Researcher: A helical tryptophan sits amid the binding site on our target, a putative adenylate kinase from Nanoarchaeota. The target sequence is: MIICITGVPGCGKSTIAKELSKKMNIEVLDISRFSIENKLYENYDDAYNTYIVDEEKLFSKIDEYIKNKDNIIIEGNFSHLYNKCDICIIIKTDPNILYKRLKERNYPYYKIFENIWAMNLEVLEDELESIKRPYYIFFNNNKEDIEIIVKNILEIINKG

Our substitutions go into an 82-residue minibinder, which starts as: PSPLGKLFDYYEDFYRELRSRGFRVRPRLFLADFDEDELDVPGYDVFRDENGDVEKIIVTHNTIDEHGKKVRLIITLEKKKR

Folding the sequences together gives this model.
Amino acid sequence: MIICITGVPGCGKSTIAKELSKKMNIEVLDISRFSIENKLYENYDDAYNTYIVDEEKLFSKIDEYIKNKDNIIIEGNFSHLYNKCDICIIIKTDPNILYKRLKERNYPYYKIFENIWAMNLEVLEDELESIKRPYYIFFNNNKEDIEIIVKNILEIINKG
Amino acid sequence: PSPLGKLFDYYEDFYRELRSRGFRVRPRLFLADFDEDELDVPGYDVFRDENGDVEKIIVTHNTIDEHGKKVRLIITLEKKKR
């Protein structure tokens, strides 16, 4: 079973993936770290303090990595487009909270707005709908939400 | 009420209408360099397929954010594949 967790930067997807991993005793593949370790980046984006990644090459490397694994969580901005995703989760956050989190990360103002705007326009949902992939949406605004979200994801997995 | 907030509000109904018609909407913001006469003057590029049907629209809009940075909004609207 492959669980994909996505969302804009600052939504808390890494924290939720880590907590789910603890509950399920399964690995988390962090796309950002995996891309760096496998030299999958093409350029560094100074505005986001991150690397630009070739999605096709990334997914090919993920295929190789997981070929001998039964269960894994894949976490990252591109995870929702991975063709072998069994369960797809979008994490969203209140725009004001997201703004504060991204400002603390030294994102430039216009890139904070781009991420809030992409979330409000449902860009991730549109991408998933264009490939006809079902997904679940959870809102991570408060510390208490993490436990509730993880519990809900576990219920989805157990019903399947 | 920020300049970027007003920019998003200006285009929001346009995006949602085209999304309801089957377009994918991809708004991006970039640092830009533009002349005074290009400030807040939207540009529209329409691309059509062999049958004359709209397949892609690119909207450009140059503005200055509340920190004085020149930015360019680029909205790509592409028809979803059948």
């Amino acid at each position: 079973m492959i669980i994909c967790i996505t969302g804009v930067p600052g939504c808390g997807k890494s924290t939720i993936a880590k907590e789910l991993s603890k509950k399920m005793n399964i690995e988390v593949l962090d796309i950002s770290r995996f891309s760096i370790e496998n030299k999958l980046y093409e350029n560094y984006d100074d505005a986001y303090n991150t690397y630009i990644v070739d999605e096709e090459k990334l997914f090919s490397k993920i295929d190789e990595y997981i070929k001998n694994k039964d269960n894994i969580i894949i976490e990252g901005n591109f995870s929702h487009l991975y063709n072998k995703c069994d369960i797809c989760i979008i994490i969203k956050t209140d725009p004001n909270i997201l703004y504060k989190r991204l400002k603390e990360r030294n994102y430039p103002y216009y890139k904070i707005f781009e991420n809030i705007w992409a979330m409000n326009l449902e860009v991730l949902e549109d991408e998933l709908e264009s490939i006809k992939r079902p997904y679940y949406i959870f809102f991570n605004n408060n510390k208490e939400d993490i436990e509730i979200i993880v519990k809900n994801i576990l219920e989805i997995i157990n019903k399947g | 009420p920020s300049p970027l907030g007003k920019l998003f509000d200006y285009y929001e109904d346009f995006y949602r209408e085209l999304r309801s018609r089957g377009f994918r909407v991809r708004p991006r913001l970039f640092l830009a360099d533009f002349d005074e006469d290009e400030l807040d003057v939207p540009g529209y590029d329409v691309f059509r397929d062999e049958n004359g049907d709209v397949e892609k629209i690119i909207v450009t809009h140059n503005t200055i954010d509340e920190h004085g940075k020149k930015v360019r909004l680029i909205i790509t609207l592409e028809k979803k594949k059948r």

Modeller: The structures and binding changes here all come from computation, and none is measured.

Researcher: Changing valine 25 to tryptophan and leucine 29 to serine leaves binding about equal to the start. True or false?

Modeller: False; predicted binding is worse. On the binder's first strand, Val25 only grazes target Val123, while Leu29 rests against target Tyr110 and Glu114. Serine may give up that packing, but the variant has no reliable pose, and either substitution could be responsible.

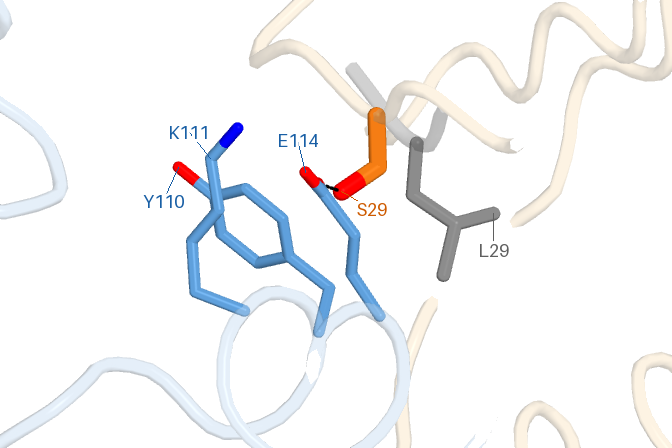
Leucine 29 to serine beside target Tyr110, Lys111 and Glu114, with the old side chain gray, the new orange and the target blue. In every panel, a dashed line is a polar contact in that particular model; the text counts only contacts that most of the models share.

Researcher: Does glutamate 66 to methionine do anything to binding?

Modeller: Yes, it greatly weakens predicted binding. This loop glutamate lies against target Tyr109 and hydrogen-bonds to it. Methionine's placement is uncertain, but losing that bond is a plausible cost.

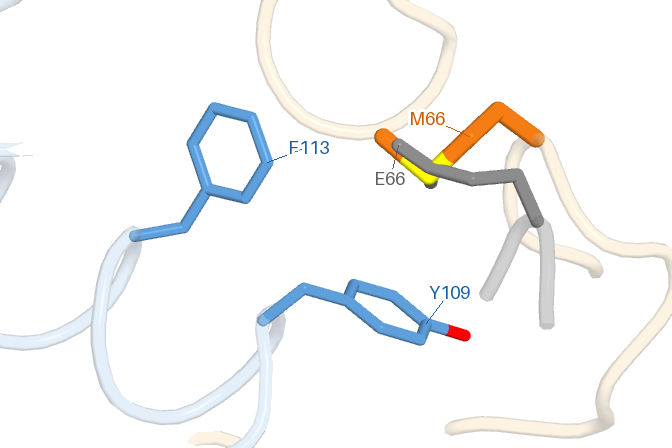
Glutamate 66 to methionine, with target Tyr109 and Phe113.

Researcher: Would leucine 73 to tyrosine bind better or worse than the running best?

Modeller: Far worse, by prediction. Leu73, on the binder's fourth strand, meets target Trp117. No dependable pose emerges, though a larger ring with a hydroxyl may fit poorly against the tryptophan.

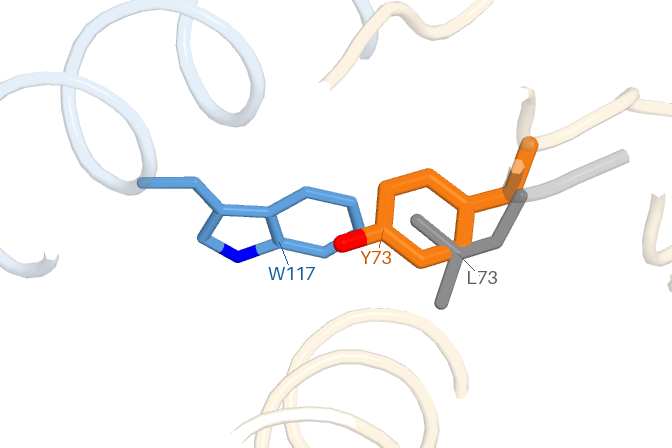
Leucine 73 to tyrosine, with target Trp117.

Researcher: Is arginine 28 to glutamine a gain-of-affinity substitution?

Modeller: No, predicted affinity falls. This first-strand arginine forms a salt bridge with target Glu114, despite the nearby positive charge of target Lys111. The variant's pose is unresolved, but the bridge may be worth more than relief from repulsion.

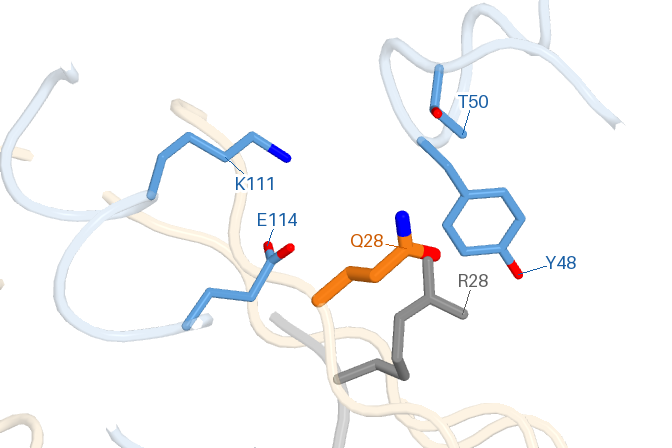
Arginine 28 to glutamine, with target Tyr48, Lys111 and Glu114.

Researcher: Should glycine 5 to glutamine with tyrosine 15 to valine be avoided?

Modeller: No, the pair boosts predicted binding and becomes the running best. On the binder's first helix, Gln5 settles against target Phe113, which glycine hardly reached, and the smaller Val15 still meets target Leu121. Binder Pro27 gains target Ala118 and binder Lys80 bridges to target Glu129, while binder Asp65 leaves target Tyr109. Neither substitution can be credited alone.

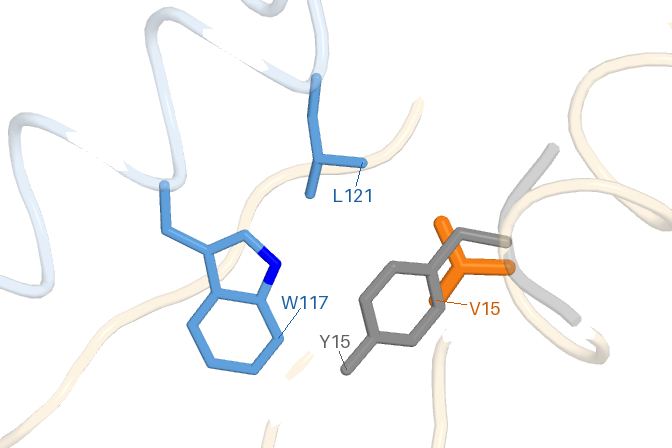
Tyrosine 15 to valine, with target Trp117 and Leu121.

Researcher: The lysine 69 to aspartate variant and the running best bind about equally. True or false?

Modeller: True, as modelled, so lysine stays. On the fourth strand it has no lasting target contact, and aspartate only brushes target Tyr110, probably too little for the charge reversal to matter.

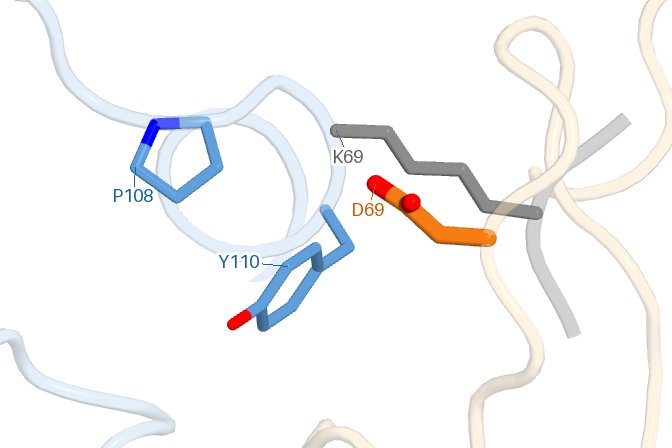
Lysine 69 to aspartate, with target Pro108 and Tyr110.

Researcher: Does phenylalanine 8 to tyrosine with arginine 26 to lysine affect binding at all?

Modeller: Yes, computed binding weakens sharply. In the first helix, Tyr8 keeps phenylalanine's contacts with target Phe113 and Trp117. On the first strand, Lys26 loses arginine's packing against target Val123 and its salt bridge with target Glu127. That suggests charge alone cannot replace arginine, although the added hydroxyl could also hurt.

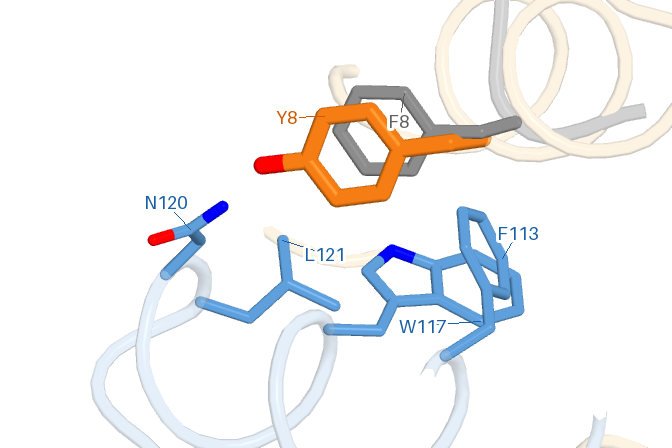
Phenylalanine 8 to tyrosine, with target Phe113 and Trp117.

Researcher: Would phenylalanine 30 to aspartate bind better or worse?

Modeller: Neither; the prediction is about the same, and phenylalanine stays. This first-strand residue skims target Tyr110. Aspartate gains a salt bridge with target Lys111 but approaches the negative target Glu114, so the effects may cancel.

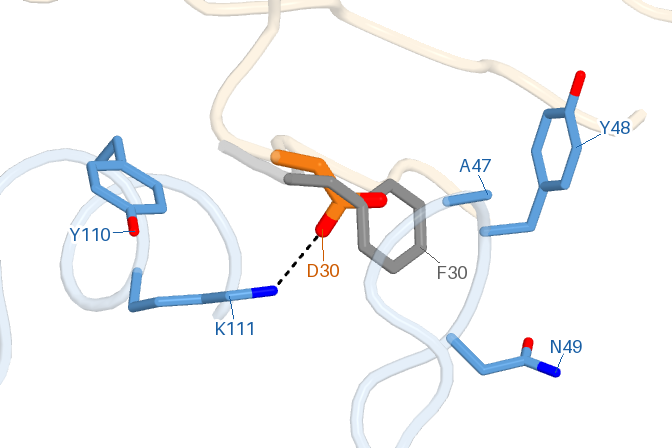
Phenylalanine 30 to aspartate, with target Tyr48, Tyr110 and Lys111.

Researcher: Does leucine 29 to histidine with leucine 31 to phenylalanine gain affinity?

Modeller: No, expected affinity drops steeply. Both first-strand leucines lean on target Tyr110, and Leu29's backbone hydrogen-bonds to target Lys111 and Glu114. Rigid rings might displace that strand, but there is no trustworthy pose to confirm it.

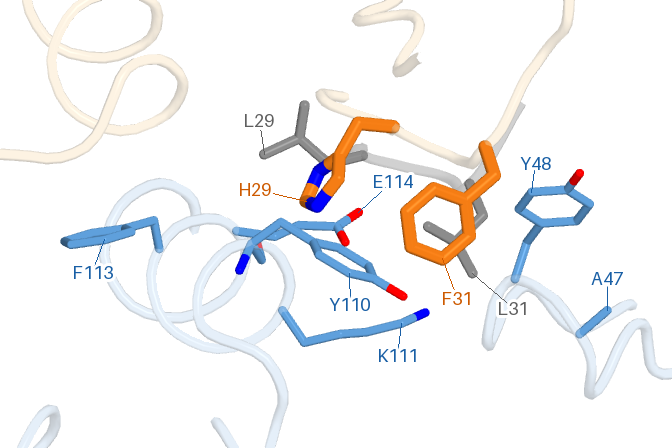
Leucine 29 to histidine and leucine 31 to phenylalanine, with target Tyr110, Lys111 and Glu114.

Researcher: Should arginine 26 to phenylalanine with proline 27 to methionine be avoided?

Modeller: Yes, predicted binding falls a long way. Phenylalanine cannot keep the salt bridge to target Glu127, and methionine replaces a compact first-strand ring nestled against target Trp117, Ala118 and Leu121. Either might matter; the new arrangement is uncertain.

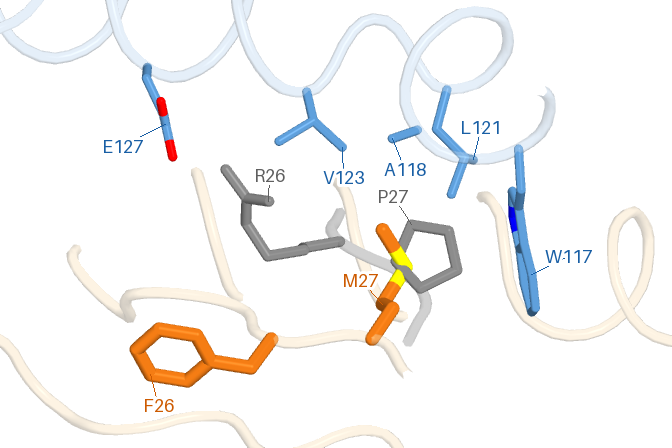
Arginine 26 to phenylalanine and proline 27 to methionine, with target Trp117, Leu121 and Glu127.

Researcher: Valine 25 to alanine binds about as well as the running best. True or false?

Modeller: False; it is predicted to bind better and is carried forward. Both side chains only graze target Val123 and Asp126. Binder Arg28 picks up target Tyr48, but the contacts do not clearly explain the gain.

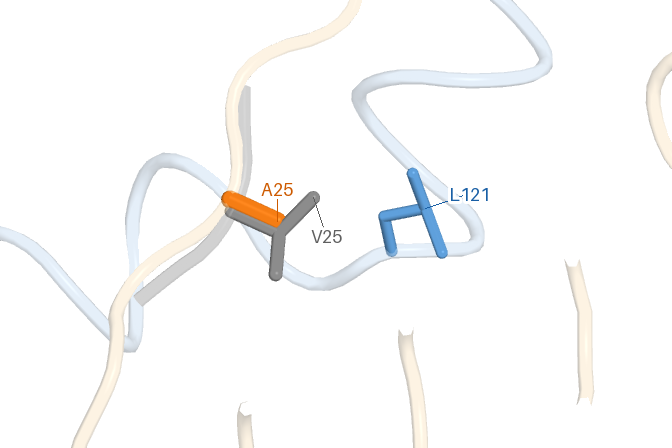
Valine 25 to alanine, with target Leu121.

Researcher: Does leucine 4 to phenylalanine with arginine 28 to tyrosine change binding?

Modeller: Yes, modelled binding is much weaker. In the first helix, Leu4 spans target Tyr109, Tyr110 and Phe113, whereas phenylalanine keeps only Phe113. Binder Tyr28 loses target Tyr48 and the bridge to target Glu114, and binder Arg19 loses its hydrogen bond to the backbone of target Leu121. Both substitutions plausibly contribute.

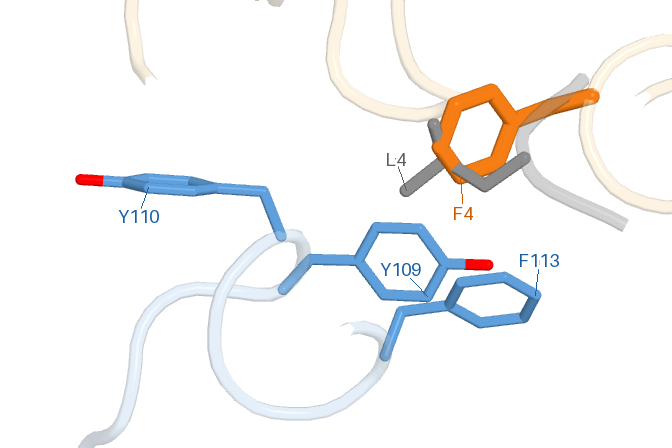
Leucine 4 to phenylalanine, with target Tyr109, Tyr110 and Phe113.

Researcher: Would proline 27 to phenylalanine with leucine 31 to isoleucine bind better or worse?

Modeller: Much worse, in the prediction. Phenylalanine may crowd proline's niche beside target Trp117, and isoleucine's branching may suit target Tyr110 less well. Without a credible pose, both remain inferences.

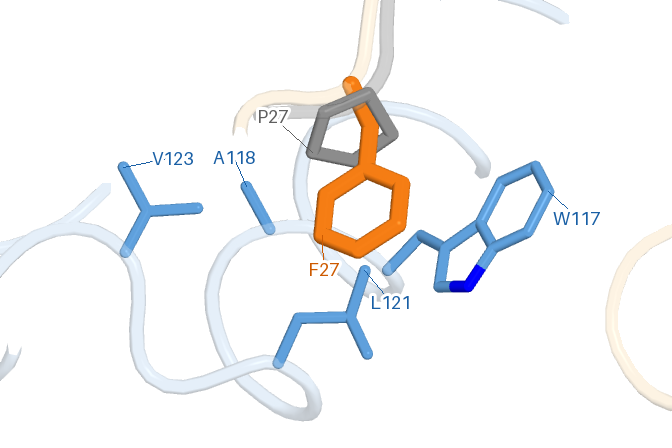
Proline 27 to phenylalanine, laid onto the earlier design's pose, with target Trp117, Ala118 and Leu121.

Researcher: Is phenylalanine 8 to methionine with lysine 81 to glycine a gain-of-affinity step?

Modeller: Yes, predicted affinity improves, and both are kept. Flexible Met8 retains target Phe113 and Trp117, though not Leu121. In the binder's terminal loop, Gly81 makes a backbone hydrogen bond to target Ser130, which lysine scarcely reached. Binder Arg19 and Lys69 gain packing against target Leu121 and Tyr110 respectively, while binder Gln5 leaves Phe113. Added flexibility at either position may help.

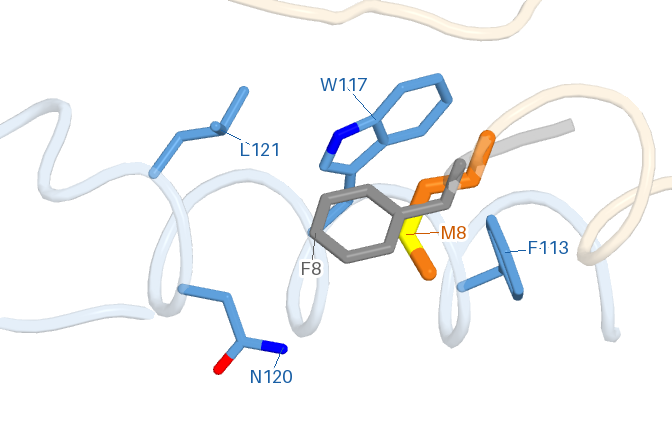
Phenylalanine 8 to methionine, with target Phe113, Trp117 and Leu121.

Researcher: Should isoleucine 74 to leucine with isoleucine 75 to methionine be avoided?

Modeller: Not necessarily; the step is predicted to be neutral, and the running best stands. On the fourth strand, neither side chain at 74 steadily engages the target, and both at 75 meet target Trp117. Binder Leu7 also reaches Trp117, without evident benefit.

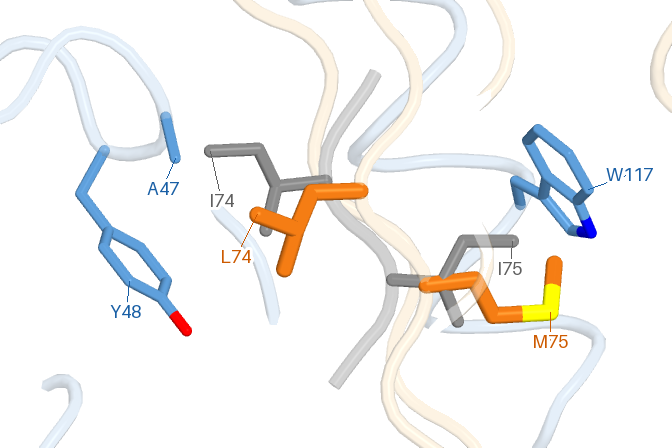
Isoleucine 74 to leucine and isoleucine 75 to methionine, with target Tyr48 and Trp117.

Researcher: Which design ranks best overall?

Modeller: The one carrying Gln5, Met8, Val15, Ala25 and Gly81. Its modelled interface is confident, and it is predicted to bind far better than the start: PSPLQKLMDYYEDFVRELRSRGFRARPRLFLADFDEDELDVPGYDVFRDENGDVEKIIVTHNTIDEHGKKVRLIITLEKKGR

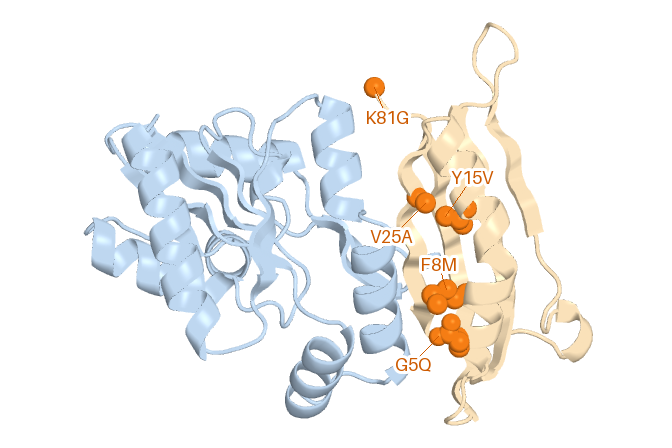
The final complex, with the target pale blue, the binder pale orange and side chains that differ from the start as orange spheres.

Researcher: What does this target want from a binder?

Modeller: The predictions favor nonaromatic, hydrophobic side chains against its aromatic helix face: binder Leu4, Leu29 and Leu31 around target Tyr110, and binder Met8, Pro27 and Leu73 around target Trp117. Around that core, they favor binder Arg26 and Arg28, which start out paired with target glutamates, and binder Glu66 beside target Tyr109. Binder Arg19 and Lys80 also pair with acidic target residues, though neither is varied.

They prefer a small residue at binder position 25 and tolerate the changes at 30, 69, 74 and 75. They disfavor replacing the interface leucines or proline with bulkier residues, or giving up salt bridges, although much of that evidence comes from paired substitutions.